# Antibody Fv variants against the bovine CARD19 CARD domain

The target is the CARD domain of caspase recruitment domain-containing protein 19 from Bos taurus.

Target sequence: DRLVQDTPFLTSLGRLSEQQVDRIILQLNRYYPQILSNKDAEKFRNPKLSLRVRLCDLLGHLQRSGERDCQEFYRALYIHAQPLHSCLPSRH

Starting Fv, with VH and VL each numbered sequentially: VH: EVQLVESGGGLVQPGRSLRLSCTASGFTFSNYDFDWVRQAPGKGLEWVAEITAGGYEPHTEYAESVKGRFTISRDDSKSIVYLQMNSLRTEDTALYYCTRMHVMVINFIYSAYMDVWGKGTTVTVSS VL: DIQMTQSPSSVSASVGDRVTITCRASQSVRTLLNWYQQKPGKAPKLLIYKASTLYSGVPSRFSGSGSGTDFTLTISSLQPEDFASYFCQQTVFTELTFGGGTKVEME

Backbone model:
């Protein structure tokens, strides 16, 4: 539910850069705990798909994966986009 | 009234530059993406460039045919979108439209569409 | 790169006719397909987004269907103001792509 609330904020106004999304995906894929498989990380990093489509795919995947994966996403968001994390709708 | 007005078109020689402007009014400019779309005489629509809403780092994208020659930018304080066109070629001859891209995400489902179009400004590149 | 193919390129029709226009993508565009109408000398205007959702103010005689690679725009009963060109557009890939257009003209 938190991710459902935050997704329009994260996606519809261009608030995350290509580089920030890439760094978040890298963290979820290559650091403990591994949240994204190599296959999923490759899928979400395909530059032919628009950034917003990739981000929606990523966030939808994490929501379906469960609360732990969503929490790890928020940790990665805090690390790579702290100003944005502080403004999340879900923090009010 | 929601409106986009393009200007800056004209007749230029190949290799020269032009800067197009798109002035927006009647809506919150900073909430929207903007695109340039062109239409050669008697031809269909060709997407040229996009600039996302002016958050922390607005993202730009270009059609392969213009990459390296054209630069899209925005000035949110003036509600203006620009297209800087360098090294112009005869195949760049077209009517250039400014468009507002509406982006909506509901329940992880993305949609985007060009809901407002200007009347266009004509660019003619010929010797 | 993705190819967007519209057919037919033109159609002659009379007021009251049912007109069907197709758009085919070389790769899946999911449901992220829009339809635009352009009258001669005018800017395009949005008719349908997300394959089948009518934009505000668009008459209900317009409808869209399809997903993946095959899409259809239908005008159930052609009106005089519907003689125009129609363009599909995908928004899945970074390089946005329009179809080549379909001109609907008076028989």
């Amino acid at each position: 539910d938190r991710l459902v609330q935050d997704t329009p904020f994260l996606t519809s106004l261009g608030r995350l850069s290509e580089q920030q999304v890439d760094r978040i995906i890298l963290q979820l894929n290559r650091y403990y705990p591994q949240i994204l498989s190599n296959k999923d990380a490759e899928k979400f990093r395909n530059p032919k798909l628009s950034l917003r489509v990739r981000l929606c795919d990523l966030l939808g995947h994490l929501q379906r994966s469960g609360e732990r994966d969503c929490q790890e996403f928020y940790r990665a968001l805090y690390i790579h986009a702290q100003p944005l994390h502080s403004c999340l709708p879900s923090r009010h | 009234e929601v409106q986009l007005v393009e200007s800056g078109g004209g007749l230029v020689q190949p290799g020269r530059s032009l800067r197009l402007s798109c002035t927006a009014s009647g809506f919150t400019f900073s909430n929207y993406d903007f695109d340039w779309v062109r239409q050669a005489p008697g031809k269909g629509l060709e997407w040229v460039a996009e600039i996302t809403a002016g958050g922390y780092e607005p993202h730009t994208e270009y059609a392969e045919s213009v990459k390296g020659r054209f630069t899209i930018s925005r000035d949110d304080s003036k509600s203006i979108v620009y297209l800087q066109m360098n090294s112009l070629r005869t195949e760049d001859t077209a009517l250039y439209y400014c468009t507002r891209m509406h982006v909506m995400v509901i329940n992880f489902i993305y949609s985007a569409y060009m809901d407002v179009w200007g009347k266009g400004t004509t660019v003619t590149v010929s010797s | 790169d993705i190819q967007m193919t519209q057919s037919p390129s033109s159609v002659s029709a009379s007021v009251g006719d049912r007109v069907t226009i197709t758009c085919r993508a070389s790769q899946s565009v999911r449901t992220l397909l829009n339809w635009y109408q352009q009258k001669p000398g005018k800017a395009p205007k949005l008719l349908i987004y997300k394959a089948s959702t009518l934009y505000s103010g668009v008459p209900s005689r317009f409808s869209g269907s399809g997903s993946g690679t095959d899409f259809t725009l239908t005008i159930s009963s052609l009106q005089p103001e519907d003689f125009a060109s129609y363009f599909c557009q995908q928004t899945v890939f970074t390089e946005l792509t329009f179809g080549g257009g379909t001109k609907v003209e008076m028989e």

All structures and effects described here are computed predictions, and none has been confirmed by experiment.

Round 1. VH p.Tyr56Glu/p.Val105Thr with VL p.Thr91Ile/p.Thr94Ser is predicted to improve binding over the start and becomes the running best. In CDR-H3, VH Thr105 keeps valine's contact with target Cys56, reaches Thr7 and, now bearing a hydroxyl, hydrogen-bonds to Thr11. VH Glu56 gives up tyrosine's marginal contacts, VL Ile91 still only grazes the target, and VL Ser94 preserves the hydrogen bonds to the backbone of target Pro47, Lys48 and Leu49. The new bond may contribute, but no mutation is isolated.

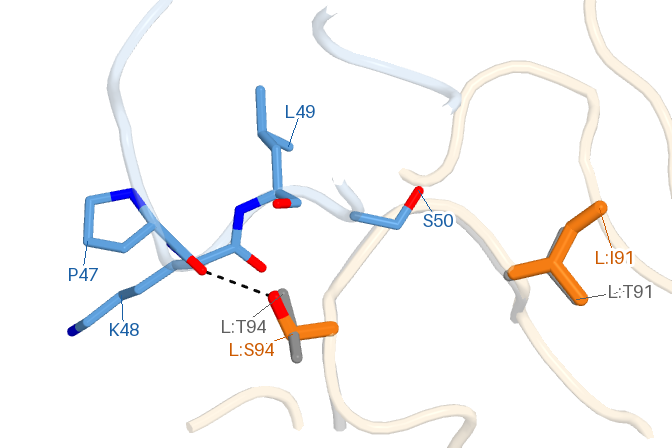
VL p.Thr91Ile/p.Thr94Ser near target Pro47 to Ser50, with old side chains gray, new ones orange and target residues blue. Dashes in these pictures mark polar contacts in a single prediction; the description keeps to bonds found in a majority of the models.

Round 2. With VH p.Asn31Tyr/p.Thr52Asp/p.Phe108Tyr and VL p.Arg30Trp, predicted binding is far weaker. The complex cannot be modelled reliably, so the new contacts are unknown. In the running best, VH Phe108 lies against target Leu3, Val4, Thr7, Leu59, Gly60 and Gln63, and VL Arg30 pairs with target Asp57. A hydroxyl on that largely nonpolar patch or added bulk elsewhere could be responsible.

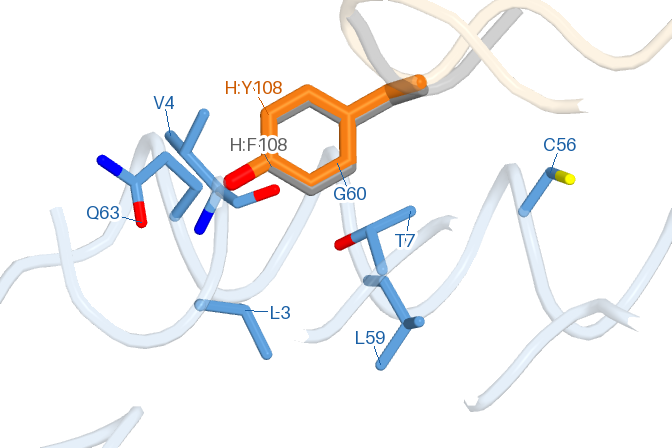
VH p.Phe108Tyr with target Leu3, Val4, Thr7, Leu59, Gly60 and Gln63.

Round 3. VH p.Gly54His leaves predicted affinity about the same and is not kept. This CDR-H2 glycine has no stable contact, and histidine only brushes target Leu13. VH His59 loses target Glu18 and Leu51, and VH Val103 loses target Ser12, with no evident net cost.

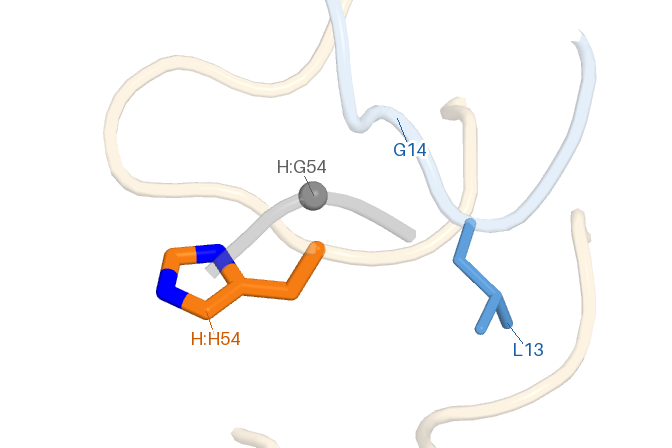
VH p.Gly54His beside target Leu13 and Gly14.

Round 4. VH p.Thr52Gln with VL p.Val92His is disfavored by the calculation. VH Gln52 rests against target Arg52 as threonine does. VL His92, in CDR-L3, retains the backbone hydrogen bond to target Ser50 and adds contact with Leu49. VL Asp1 gains a salt bridge to target Lys48, while VH Val103 leaves target Ser12. These contacts do not readily explain the decline.

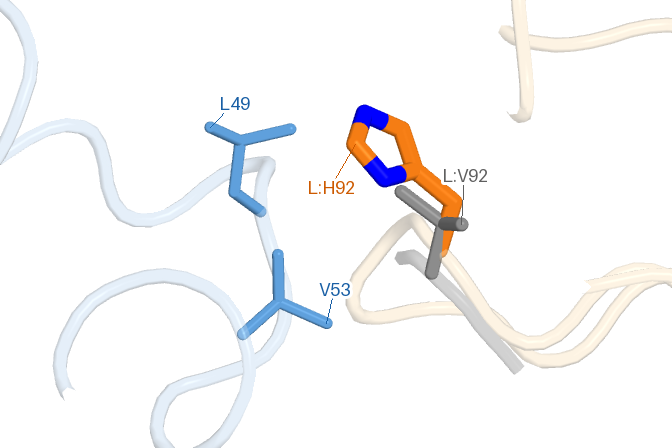
VL p.Val92His beside target Leu49 and Val53.

Round 5. Predicted affinity rises slightly with VH p.Thr52Gln/p.Gly55Leu, and the pair joins the running best. VH Gln52 maintains contact with target Arg52, whereas VH Leu55, like glycine, finds no lasting partner. VH Asn31 loses target Leu13. No new contact accounts for the gain, which might reflect a change in the flexibility of CDR-H2.

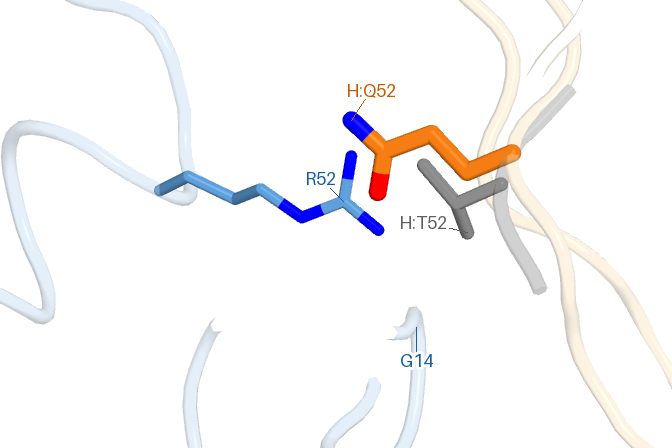
VH p.Thr52Gln near target Gly14 and Arg52.

Round 6. VL p.Val92His alone makes little difference to predicted binding and is set aside. Histidine again adds target Leu49 and keeps the backbone bond to Ser50, while neighboring VL Phe93 loses target Lys48. This variant differs from that of round 4 only by VH Leu55 and fares better, suggesting that the leucine helps indirectly.

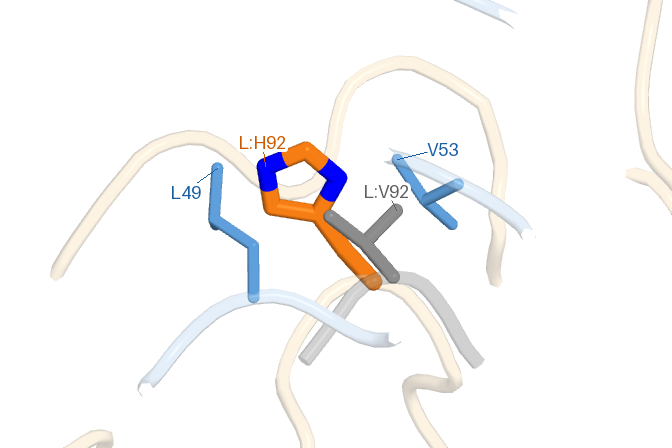
VL p.Val92His with target Leu49 and Val53.

Round 7. VH p.Gln52Asp/p.Val103Leu is about as likely to bind as the running best, by the model, and is not adopted. VH Asp52 turns a packing contact with target Arg52 into a salt bridge, and VH Leu103 touches that arginine as valine does. The backbone hydrogen bond between VH Ala53 and target Gly14 disappears, perhaps offsetting the new charge pair.

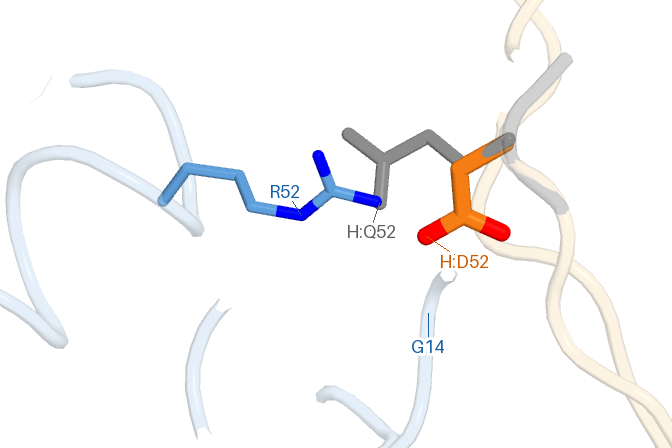
VH p.Gln52Asp near target Gly14 and Arg52.

Round 8. VH p.Phe108Thr/p.Tyr110Val with VL p.Arg30Asn/p.Ile91Gln is roughly neutral in the calculation, so the running best stands. VH Thr108 retains only target Gly60 from phenylalanine's broad patch, and VL Asn30 loses the salt bridge to target Asp57. VH Val110 keeps tyrosine's partners. Meanwhile, VL Gln91 hydrogen-bonds to target Arg52, and VH Asp33 and Glu50 gain salt bridges to target Arg15 and Arg52, respectively. These polar gains may balance the losses.

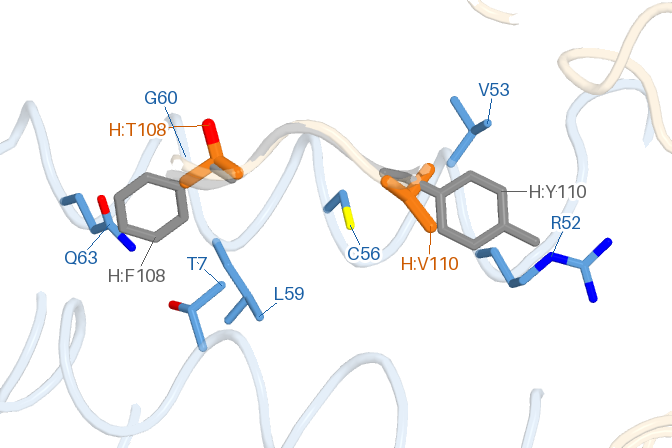
VH p.Phe108Thr/p.Tyr110Val with target Thr7, Arg52, Val53, Cys56, Leu59, Gly60 and Gln63.

Round 9. Predicted affinity falls slightly with VH p.Gln52Glu. Glutamate adds a salt bridge to target Arg52, but VH Glu61 now sits near the like charge of target Glu18. The CDR-H2 backbone bond shifts from target Gly14 to Leu13, and VL Ser94 loses its bond to target Leu49. These rearrangements may outweigh the added attraction.

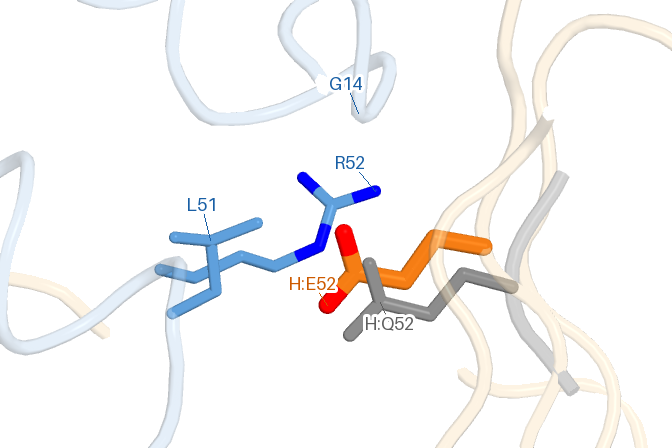
VH p.Gln52Glu near target Gly14, Leu51 and Arg52.

Round 10. VH p.His59Phe with VL p.Ser94Ile is predicted to impair binding. VH Phe59 keeps histidine's contacts with target Glu18 and Leu51. VL Ile94 preserves the main-chain bond to target Lys48 and touches Ser50, but has no hydroxyl to bond with the backbone of target Pro47, Lys48 and Leu49. That loss is a plausible cause, although the mutations are not separated.

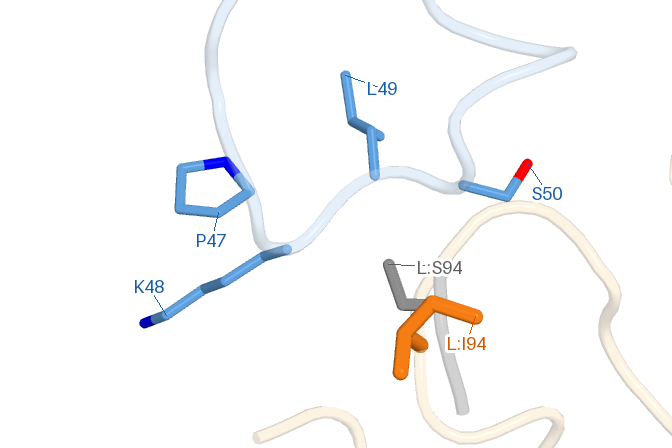
VL p.Ser94Ile beside target Pro47, Lys48, Leu49 and Ser50.

Round 11. With VH p.Val103Gln, predicted binding is essentially unchanged, and valine stays. Glutamine still lies against target Arg52 and adds a hydrogen bond to it. VH His59 also gains a bond to target Glu18, while VH Phe108 loses target Leu3. This CDR-H3 position appears to accept a polar side chain without benefiting from it.

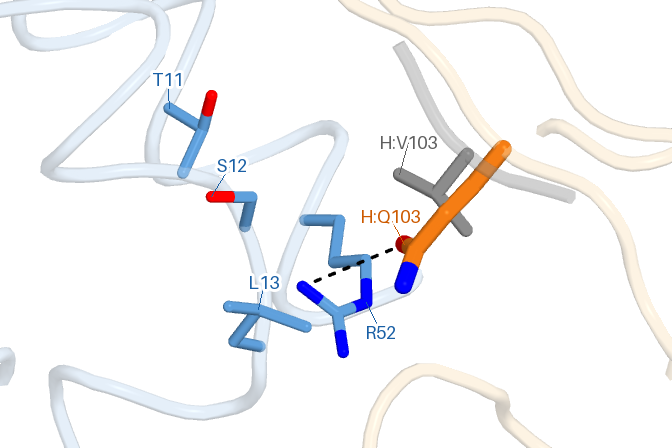
VH p.Val103Gln with target Thr11, Ser12, Leu13 and Arg52.

Round 12. VL p.Phe93Asp makes the Fv less likely to bind, by the model. The CDR-L3 phenylalanine rests on target Lys48 and Leu49, which the short aspartate scarcely reaches. VL Ser94 loses a hydrogen bond to target Lys48, and VH His59 loses target Glu18 and Leu51. A charge so close to the main chain may unsettle the pairing of the loops.

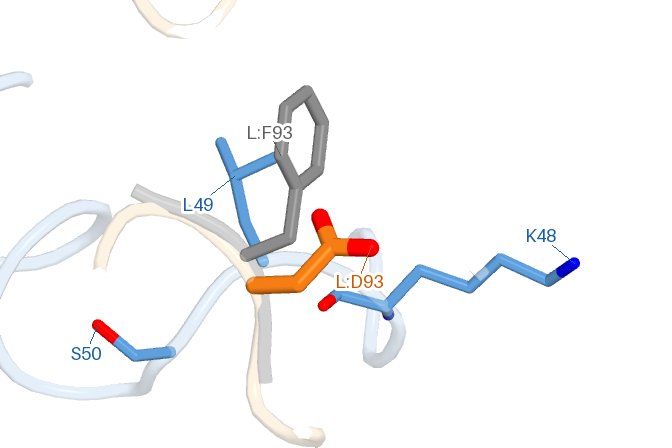
VL p.Phe93Asp beside target Lys48, Leu49 and Ser50.

Round 13. Predicted binding is weaker with VH p.Asp33Trp. The CDR-H1 aspartate forms a salt bridge with target Arg52, whereas tryptophan can only lie against it. VH Gln52, Ala53 and His59 also lose their respective contacts with target Arg52, Gly14 and Glu18. Both the missing charge and crowding by the large ring may contribute.

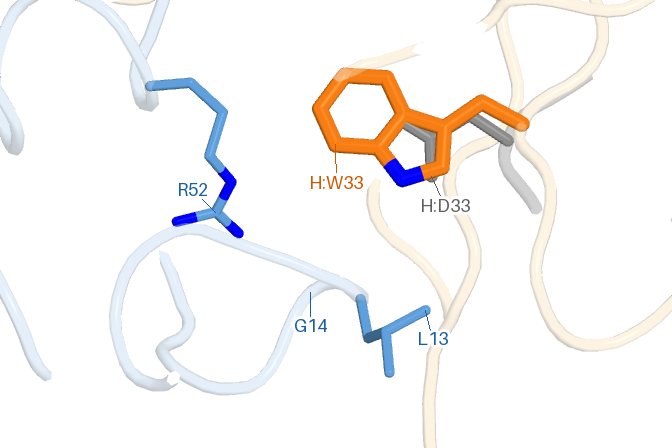
VH p.Asp33Trp near target Leu13, Gly14 and Arg52.

Round 14. VH p.Tyr110Leu is favored by the calculation and enters the running best. Leucine keeps target Arg52 and Val53 but releases Cys56, as does VH Thr105. VH Gln52 leaves target Arg52, and the backbone bond to target Gly14 is lost. Salt bridges form from VH Asp33 to target Arg15 and from VH Glu50 to target Arg52. They also accompany VH Val110 in round 8, suggesting that a smaller CDR-H3 side chain here lets the target settle differently.

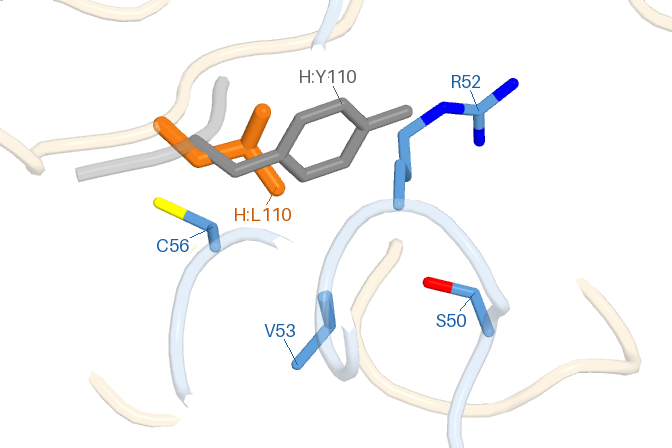
VH p.Tyr110Leu with target Ser50, Arg52, Val53 and Cys56.

Round 15. VH p.Glu50Gln barely alters predicted affinity and is not retained. The neutral amide in CDR-H2 loses the salt bridge to target Arg52, and VH Asp33 loses target Arg15. In exchange, VH Gln52 hydrogen-bonds to target Arg52, and VH Ala53 regains target Gly14. The networks seem interchangeable, so the salt bridges alone may not explain round 14.

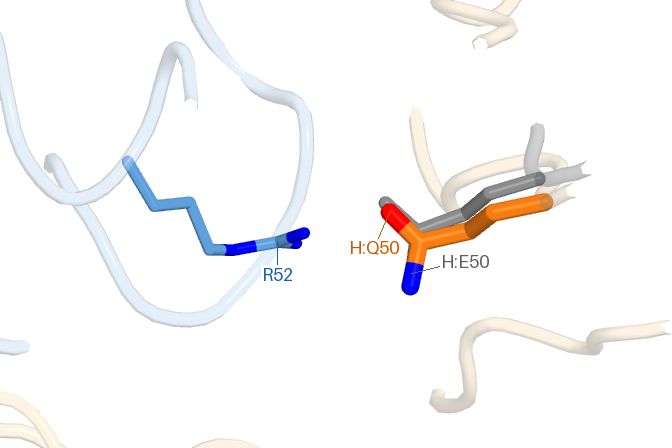
VH p.Glu50Gln beside target Arg52.

Round 16. VH p.Asn31Arg/p.Gln52Leu/p.Leu55Ile with VL p.Phe93Tyr is neither favored nor disfavored by the calculation, leaving the running best in place. VH Leu52 trades a hydrogen bond to target Arg15 for packing against Arg15 and Leu51, and VH Ile55 reaches target Pro83 and Leu84. VH Arg31 and VL Tyr93 keep their predecessors' partners, target Leu13 and Leu49. The wider contact brings no evident advantage.

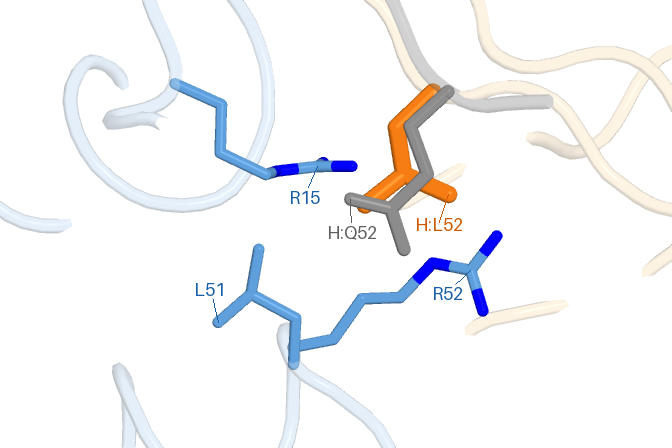
VH p.Gln52Leu near target Arg15, Leu51 and Arg52.

Round 17. With VH p.Glu50Gln/p.Val103Glu and VL p.Arg30Lys/p.Ser94Ile, predicted affinity falls sharply. VH Glu103 gains a salt bridge to target Arg52, but VH Gln50 makes none, and VH Asp33 loses its bridges to target Arg15 and Arg52. VL Lys30 still pairs with target Asp57, while VL Ile94 again lacks serine's side-chain bonds. Since VH p.Glu50Gln alone is tolerated, the disrupted VH Asp33 pairing and missing hydroxyl are plausible causes, though neither is isolated.

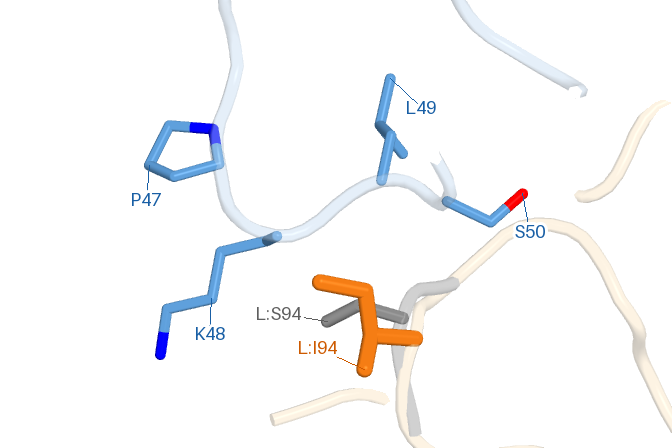
VL p.Ser94Ile with target Pro47, Lys48, Leu49 and Ser50.

Round 18. VL p.Phe93Glu gives similar predicted binding and is not carried forward. Glutamate gives up the ring's packing against target Leu49 and only skims that loop, and VL Ser94 loses a bond to target Lys48. Gains elsewhere, including a hydrogen bond from VH Glu56 to target Gln20, may compensate. The contrast with aspartate in round 12 could reflect the longer side chain or the changed running best.

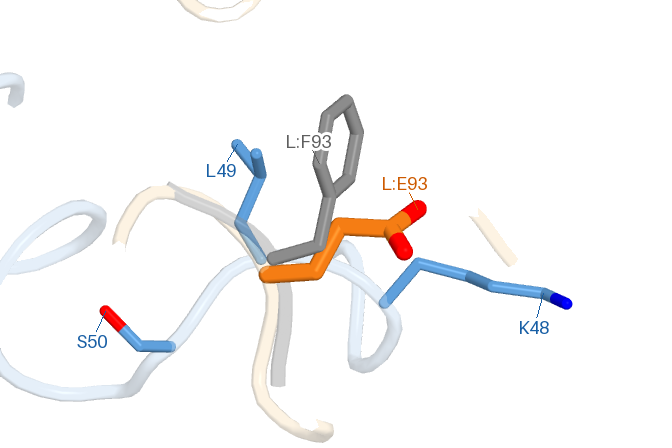
VL p.Phe93Glu beside target Lys48, Leu49 and Ser50.

Round 19. With VH p.Thr105Met, predicted affinity holds about level, and threonine remains. Methionine exchanges the hydrogen bond to target Thr11 for packing across Thr7, Thr11, Cys56 and Leu59. Broader nonpolar contact apparently substitutes for the polar bond on this helical surface.

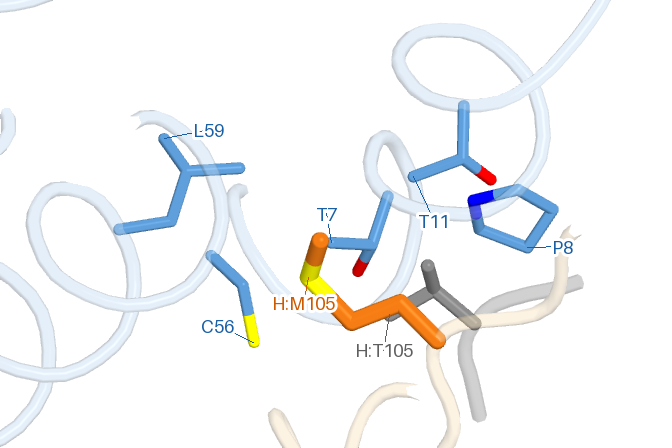
VH p.Thr105Met with target Thr7, Pro8, Thr11, Cys56 and Leu59.

The best design overall is that of round 14, with far stronger predicted binding than the start. It carries VH p.Thr52Gln/p.Gly55Leu/p.Tyr56Glu/p.Val105Thr/p.Tyr110Leu and VL p.Thr91Ile/p.Thr94Ser.

Final Fv: VH: EVQLVESGGGLVQPGRSLRLSCTASGFTFSNYDFDWVRQAPGKGLEWVAEIQAGLEEPHTEYAESVKGRFTISRDDSKSIVYLQMNSLRTEDTALYYCTRMHVMTINFILSAYMDVWGKGTTVTVSS VL: DIQMTQSPSSVSASVGDRVTITCRASQSVRTLLNWYQQKPGKAPKLLIYKASTLYSGVPSRFSGSGSGTDFTLTISSLQPEDFASYFCQQIVFSELTFGGGTKVEME

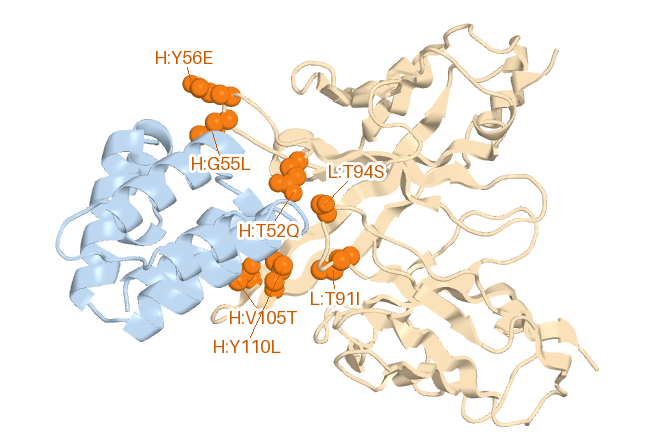
The final complex, with the target pale blue, the binder pale orange and side chains that differ from the start as orange spheres.

The predictions favor a binder that surrounds target Arg52 with both charge and packing: aspartate at VH 33, a medium-sized side chain such as valine or glutamine at VH 103, and leucine in preference to tyrosine at VH 110. More acid is not automatically better. The charge at VH 50 is dispensable, and adding one at VH 52 brings no predicted gain.

Along the target loop from Pro47 to Ser50, the favored designs use backbone hydrogen bonds from VL 92 and 94, with a small hydroxyl side chain at VL 94. On the target helices, threonine or methionine suits VH 105. VH Phe108 covers the nonpolar patch and VL Arg30 pairs with target Asp57, although both can be replaced in a variant that gains contacts elsewhere.

The calculations argue against tryptophan at VH 33, aspartate at VL 93 and, mildly, glutamate at VH 52. Isoleucine at VL 94 also looks best avoided, with less certainty because it appears only alongside other mutations.